# A nanobody against the helical face of GrdX

The nanobody covers one face of a helix in the bacterial protein GrdX, where acidic side chains lie beside hydrophobic ones, along with parts of the neighbouring loops.

Target sequence: MNKINIITNNPKVCQKYNENYKVTFIEGTYMDVLAITRDFIHKGHELLTHPLSGSIKPNETPYKSILISDQPHTMKMHSLMIIEDSIHTAKKFMEMKKMPKWTESILEDFSEIDYRLLESGIESTKI

Starting nanobody sequence: DVQLQASGGGSVQAGGSLRLSCVASQNILLLQFMGWYRQVPGSQRERVALIAQAVTSYAGSVEGRFTISRDNAKNSIYLQMNNLKPEDSAVYYCRAVLGQEYWGQGTQVTVSS

Predicted starting complex, target first:
């Protein structure tokens, strides 16, 4: 069992990693992924990636994938501060501008970008 | 509005190399992402490579042979195509996404046996 869990709403991430890692798949929005990640942090899981890492803003892509520790311990205030700030920031972006109506081709590319960003994050935890 | 100018196509024998360039009219740091796509007559465009910040992705058929890169100072992305095969022959297009998609005019790549 690897030392990471994946929280994601991206079906591609689920398909690619479900056999190798614990994957919590969310049938929901970007904000749902953040909120559920916050729930895990309250239970004592540690953030392993920044929830808003990457170039694409919360109001531009529907997909988000986050790494957390596989085992809970004493709640980490550092992780809690980051996830709360991330939720606040994401709400601000969504209030500023609604997500464009993307074609299926663009949505597939956002899904691929999210998957590759997560892959990079996983590789970082192995160092 | 983003204008894209693609270049660098041509004819080459199998095993050869070509380097495609795409110049954007806007600062590419502002774009959600860019990519290279290709199309043969009678088929849909297919993704060849994507680039967003330091994250890249490649179609399986070109992985290990093609490399996408960017030069922020020149507002350009590139596709280095090595070990070219006849099945790589197509019109190659660059695309940029900034609130909507924008396409270049395409550049022809022809790989002969």
């Amino acid at each position: 069992m690897n030392k990471i869990n994946i929280i994601t709403n991206n079906p591609k991430v689920c398909q690619k990693y479900n056999e190798n890692y614990k994957v919590t798949f969310i049938e929901g929005t970007y904000m749902d992924v953040l909120a559920i990640t916050r729930d895990f942090i309250h239970k004592g899981h540690e953030l392993l990636t920044h929830p808003l890492s990457g170039s694409i803003k919360p109001n531009e892509t529907p997909y988000k994938s986050i790494l957390i520790s596989d085992q809970p311990h004493t709640m980490k205030m550092h992780s809690l501060m980051i996830i709360e700030d991330s939720i606040h920031t994401a709400k601000k972006f969504m209030e500023m501008k609604k997500m464009p109506k993307w074609t299926e081709s663009i949505l597939e590319d956002f899904s691929e970008i999210d998957y590759r960003l997560l892959e990079s994050g996983i590789e970082s935890t192995k160092i | 509005d983003v204008q894209l100018q693609a270049s660098g196509g041509g004819s080459v024998q199998a095993g050869g190399s070509l380097r495609l360039s795409c110049v954007a009219s806007q600062n590419i740091l502002l774009l959600q992402f860019m990519g290279w796509y290709r199309q043969v007559p009678g088929s849909q465009r297919e993704r060849v490579a994507l680039i967003a910040q330091a994250v890249t992705s490649y179609a399986g058929s070109v992985e290990g042979r093609f490399t996408i890169s960017r030069d922020n100072a020149k507002n350009s992305i590139y596709l280095q195509m090595n070990n070219l095969k006849p099945e790589d022959s197509a019109v190659y297009y660059c695309r940029a996404v900034l609130g909507q998609e924008y396409w270049g005019q395409g550049t022809q790549v022809t790989v002969s046996s």

Numbering runs sequentially along each chain and follows no antibody scheme. All structures and binding outcomes here are computational estimates, and none has been measured. Each mutant is made from the best design so far and compared with it.

## The helix around target D109

The mutant L50->Y, in CDR2, underperforms the starting design by a wide margin in silico. The binder's leucine rests against target D109 and E112. With tyrosine, no reliable complex is predicted, so its contacts are unknown; the ring may be too bulky for this spot.

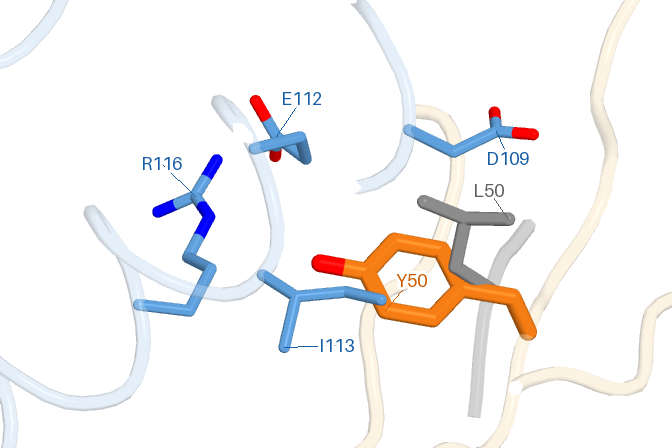
L50->Y, with the old side chain in gray, the new one in orange, and target D109, E112, I113 and R116 in blue. Dashes in these pictures mark polar contacts in a single prediction; only those that persist from model to model count as bonds in the text.

With R95->E in CDR3, the modelled interaction gets weaker. Arginine forms a salt bridge with target D109, whereas glutamate puts a negative charge beside that same carboxylate. The likely repulsion seems to outweigh a new hydrogen bond from binder Q32 to the backbone of target E60.

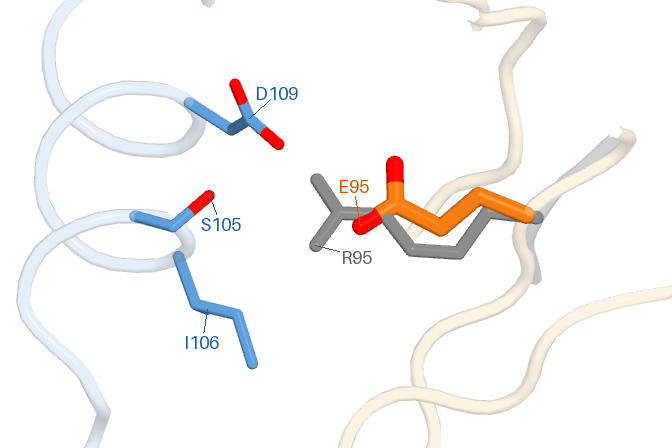
R95->E beside target S105, I106 and D109.

F33->N, in CDR1, is expected to give a weaker binder. The phenylalanine ring lies across target I106, D109, F110 and I113, while asparagine only grazes D109 and I113. Binder L50 picks up contact with target I113, but that apparently cannot make up for uncovering a largely hydrophobic patch.

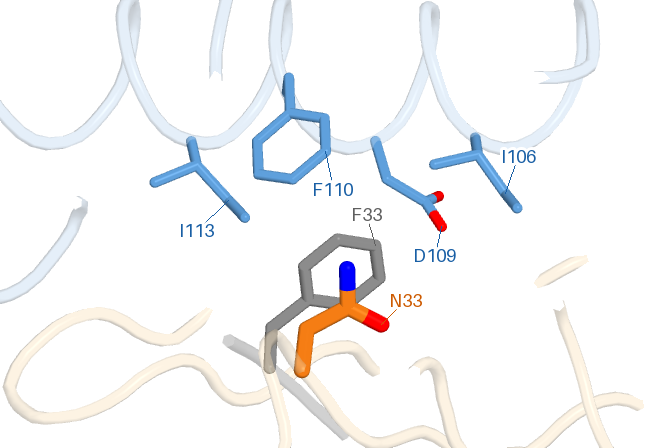
F33->N with target I106, D109, F110 and I113.

L50->R makes the modelled interaction much weaker. A positive charge might seem suited to target D109 and E112, which the leucine touches, yet this mutant cannot be placed on the target with confidence. Fit may matter more here than complementary charge.

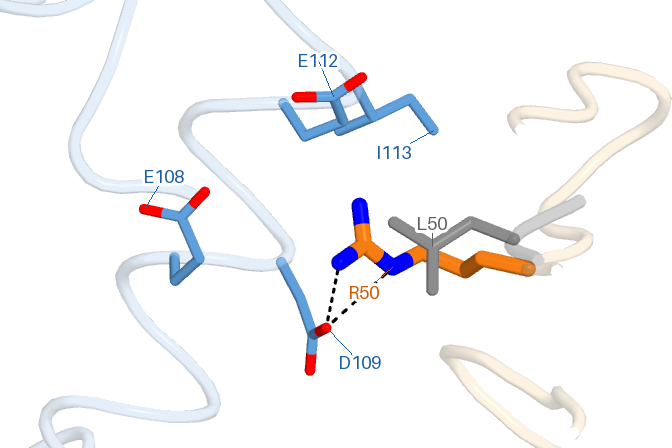
L50->R near target E108, D109, E112 and I113.

The CDR3 mutant R95->H/G99->D performs about the same as the starting design in silico and is not kept. Histidine gives up the salt bridge, only brushing target I106 and D109. Aspartate, like the glycine before it, skims target P100 and W102, and it just reaches K97. Binder F33 loses target I106, while binder R47 is no longer near the like charge of target K12. The contacts do not clearly explain why losing the salt bridge is tolerated.

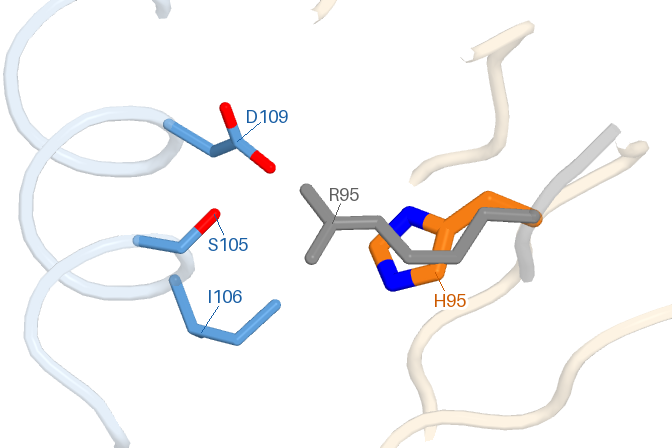
R95->H with target S105, I106 and D109.

## CDR2 and the helix around target R116

V55->H/S57->A is expected to be a much weaker binder. Valine touches target R116 and L117, but histidine keeps only L117. Alanine stays against target R116 and, lacking serine's hydroxyl, loses the hydrogen bond and packing with E112. Binder E101 also leaves target I106. Either replacement, or both, could be responsible.

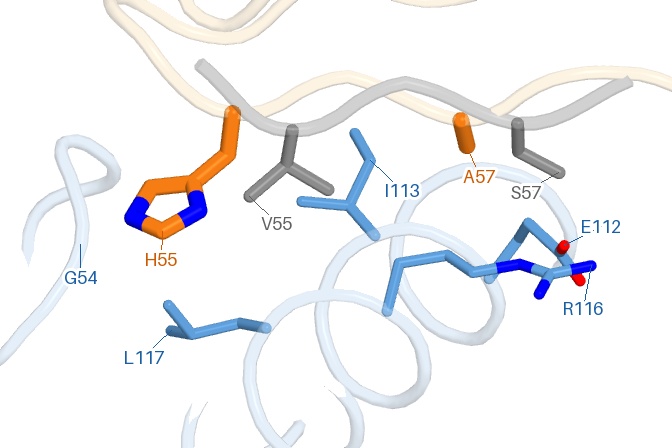
V55->H/S57->A among target G54, E112, I113, R116 and L117.

With S57->W, the design underperforms heavily in silico. Tryptophan retains serine's hydrogen bond to target E112 and its contact with E112 and R116. Around it, binder R47 and L50 stop packing against target E112, while binder Q32, L50 and A52 gain target W102, I113 and I56, respectively. The large ring may shift how the nanobody sits, though the contacts alone do not explain so large a drop.

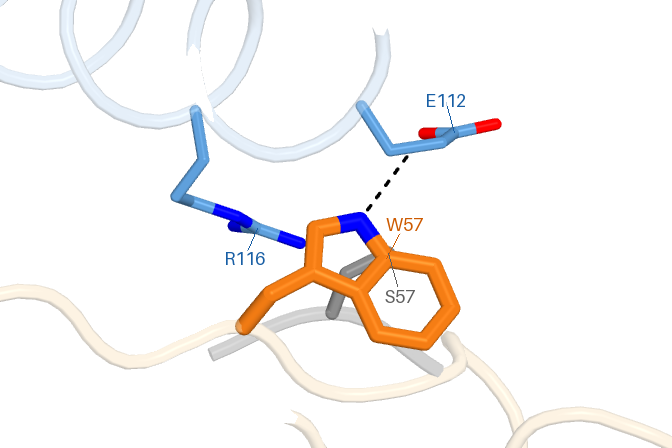
S57->W beside target E112 and R116.

The modelled interaction gets far weaker with F33->V/V55->K. Of the target patch under phenylalanine, valine reaches only F110. Lysine preserves the contacts with target R116 and L117 and adds a hydrogen bond to S120. Binder S57 loses target R116, and target W102 trades binder V97 for Q32. The missing ring is a plausible cause, but a lysine beside an arginine may also cost something.

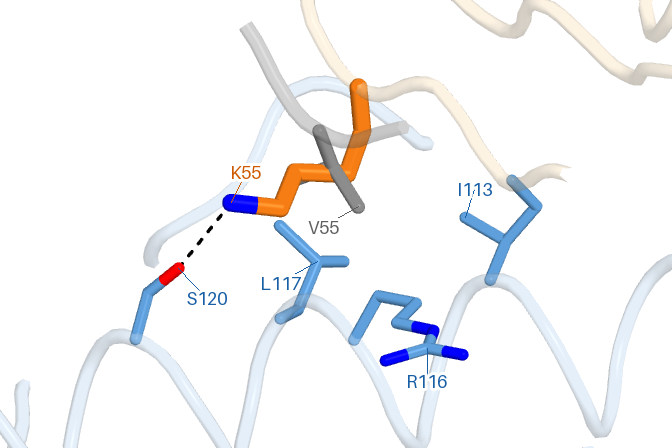
V55->K with target I113, R116, L117 and S120.

## CDR1 and CDR2 over the middle of the helix

F33->Y outperforms the starting design in silico and becomes the best design so far. Tyrosine keeps the ring against target I106, D109, F110 and I113 and adds a hydrogen bond to D109. Binder Q32 also gains target W102. An aromatic ring tipped with a hydroxyl appears well matched to a hydrophobic patch bordered by an acid.

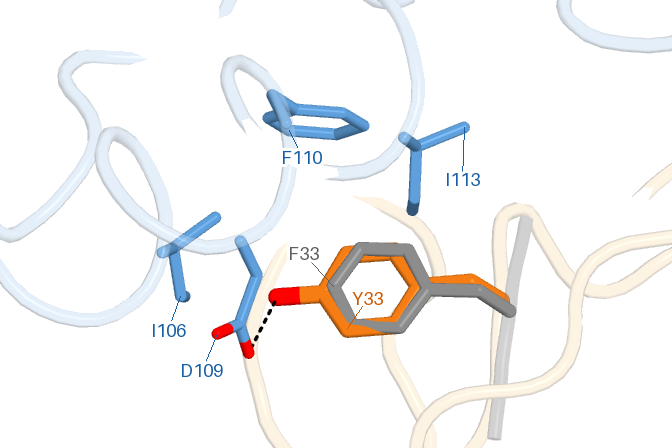
F33->Y against target I106, D109, F110 and I113.

Y33->S/S57->T is expected to be a far weaker binder than the tyrosine design. Serine at 33 retains only a faint contact with target D109. Threonine keeps the interactions of position 57 and adds a hydrogen bond to target R116. Binder Q32 loses target F110, binder L50 loses target E112, and binder V55 moves from target R116 to I113. Removing the ring probably dominates, although threonine is not tested alone.

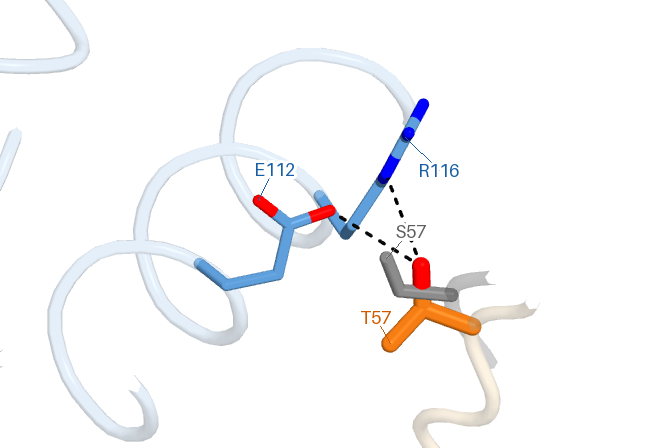
S57->T next to target E112 and R116.

L50->Y/G99->M greatly underperforms in silico. Beforehand, leucine sits on target D109 and E112, and glycine hardly reaches P100 and W102; afterwards there is no trustworthy arrangement to inspect. L50->Y had this effect alone, so little can be concluded about methionine.

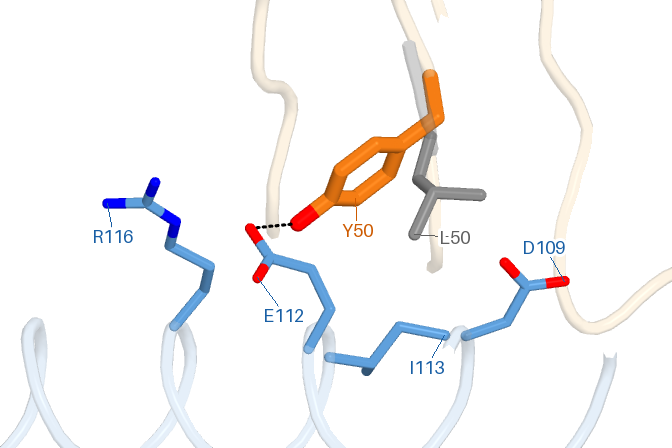
L50->Y near target D109, E112, I113 and R116.

L50->R, now in the presence of binder Y33, again leaves the modelled interaction much weaker. Leucine's packing against target D109 and E112 gives way to an uncertain placement of the nanobody. The gain in CDR1 does not appear to rescue arginine here.

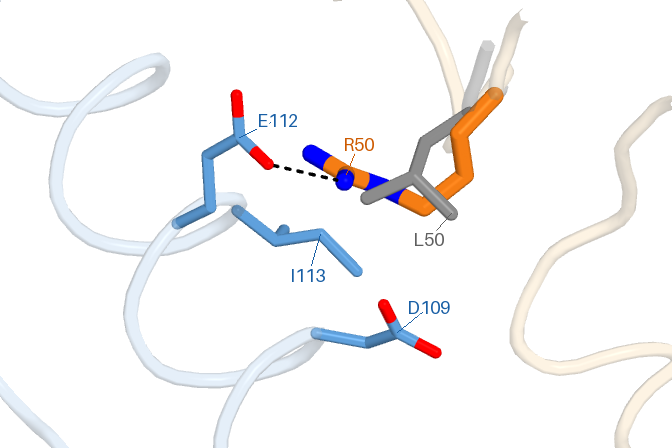
L50->R with target D109, E112 and I113.

Y33->D/G99->N is expected to bind far more weakly. No dependable complex emerges, so the explanation rests on chemistry. Aspartate removes the ring that covers target I106, F110 and I113 and would bring a negative charge toward D109. Asparagine replaces a glycine with only marginal contacts, and its share is unknown.

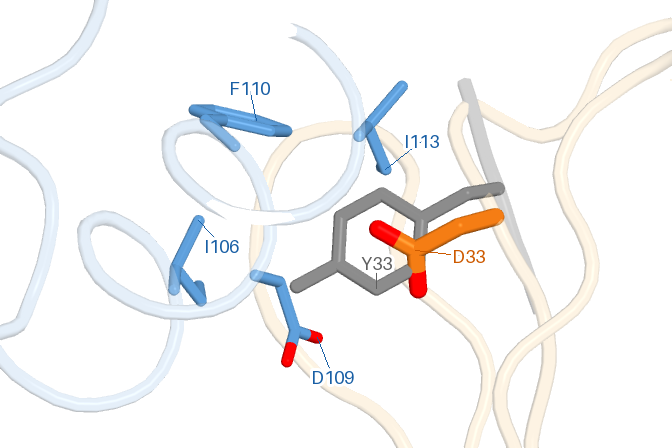
Y33->D among target I106, D109, F110 and I113.

The single replacement Y33->H underperforms by a large margin in silico. Histidine still hydrogen bonds to target D109 and lies against D109, F110 and I113, losing only I106. That modest change hardly accounts for the result, but it suggests that a smaller, more polar ring is inadequate even with the hydrogen bond.

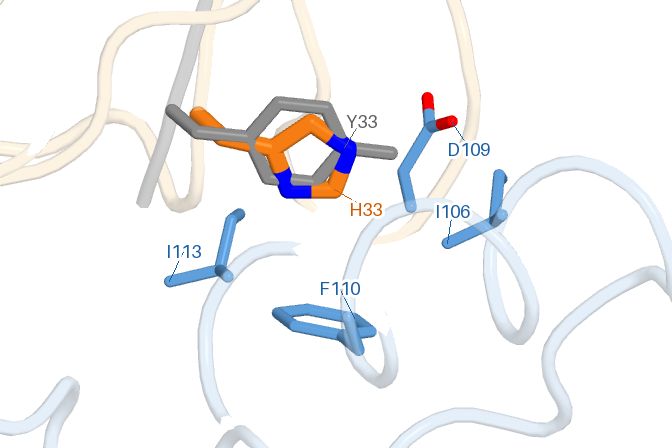
Y33->H beside target I106, D109, F110 and I113.

## The loop at target S55 and the adjoining helix

With Q53->G/E101->D, the modelled interaction gets stronger, and both replacements join Y33 in the best design so far. In CDR2, glutamine's packing against target S55 becomes a hydrogen bond from the glycine backbone. In CDR3, aspartate touches target I106 as glutamate did. Binder Q32 loses target W102. Glycine's flexibility may let the backbone approach the target loop, but neither replacement can be credited separately.

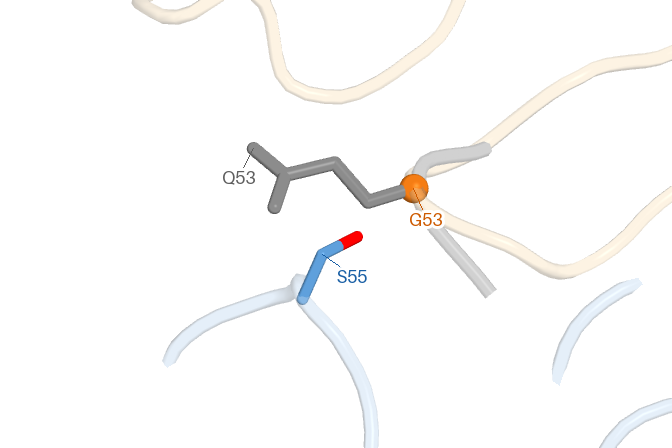
Q53->G next to target S55.

L50->Y on this new background is expected to give a much weaker binder. Leucine now nestles against target I113 as well as D109 and E112, and tyrosine once more yields no convincing complex. The position seems no more accommodating than before.

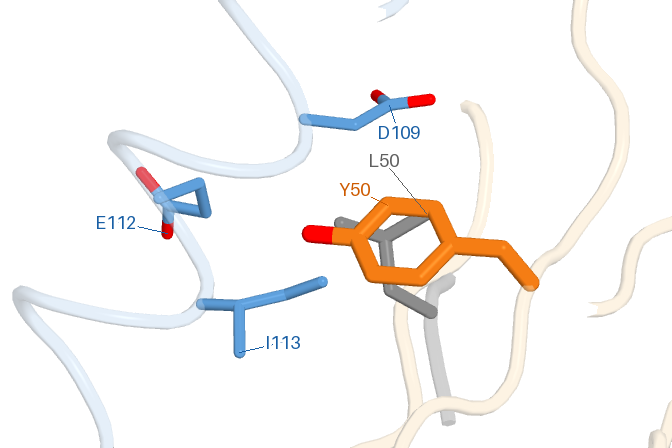
L50->Y with target D109, E112 and I113.

A52->N/D101->E underperforms in silico. In CDR2, asparagine keeps alanine's contact with target I113, reaches I56 and hydrogen bonds to S55, but the backbone bond from binder G53 to target S55 disappears. The restored glutamate scarcely meets target I106. Asparagine may displace a more useful interaction, or the longer acid at 101 may fit less well.

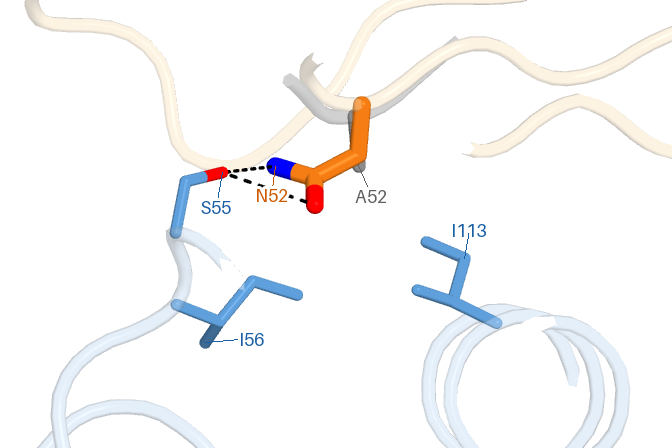
A52->N among target S55, I56 and I113.

L50->W/D101->E sharply weakens the modelled interaction. The prediction is too uncertain to show what replaces leucine's contacts with target D109, E112 and I113, or aspartate's with I106. Tryptophan is the likelier cause, given how other large side chains fare at binder position 50, though it is not tested alone.

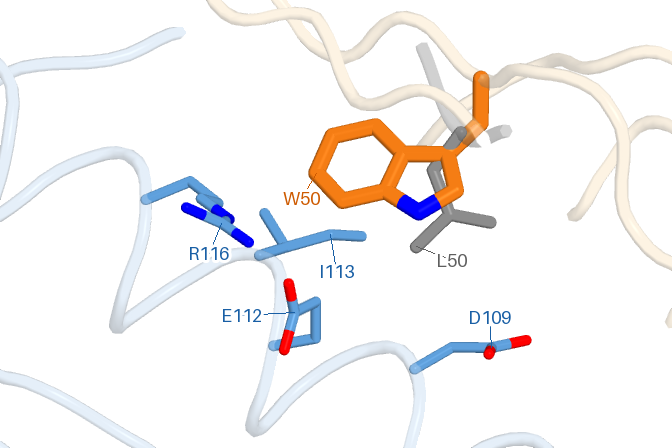
L50->W near target D109, E112, I113 and R116.

## The whole interface

The best design overall carries F33->Y/Q53->G/E101->D. It far outperforms the starting nanobody in silico, and its interface is predicted with confidence.

Final nanobody sequence: DVQLQASGGGSVQAGGSLRLSCVASQNILLLQYMGWYRQVPGSQRERVALIAGAVTSYAGSVEGRFTISRDNAKNSIYLQMNNLKPEDSAVYYCRAVLGQDYWGQGTQVTVSS

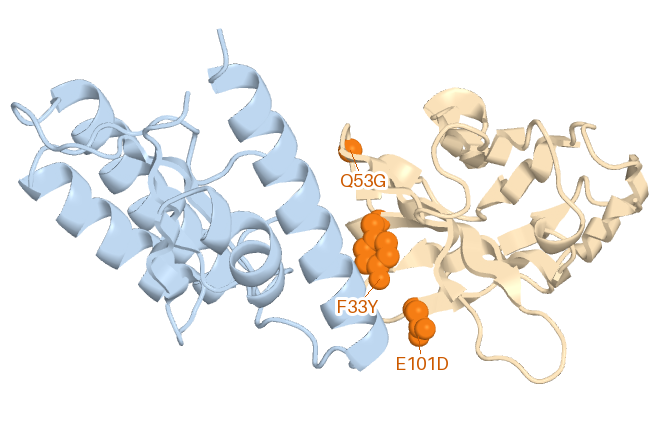
The final complex, with GrdX in pale blue, the nanobody in pale orange and the side chains that differ from the start as orange spheres.

The predictions favor a large aromatic residue at binder position 33, preferably tyrosine, which covers target F110 and I113 while hydrogen bonding to D109. Every mutant with a smaller residue there fares worse. They also favor leucine at 50, where tyrosine, arginine and tryptophan all accompany the loss of a reliable complex.

Around this centre, the target's acids meet donors and positive charges. Binder Y37, R47 and R95 engage target D109, and binder R47 and S57 engage target E112. Glutamate at 95 is disfavored, although histidine is tolerated alongside D99. The framework residues Y37 and R47 are never varied, nor is binder Q32, which hydrogen bonds to target E60.

At the edges, the preferred binder has compact side chains: A52 and V55 against the hydrophobic target residues I113 and L117, serine at 57, and G53 together with D101. Most of that evidence comes from paired replacements. The clearest things to avoid, according to the predictions, are shrinking position 33, enlarging 50, putting tryptophan at 57 and placing an acid beside target D109.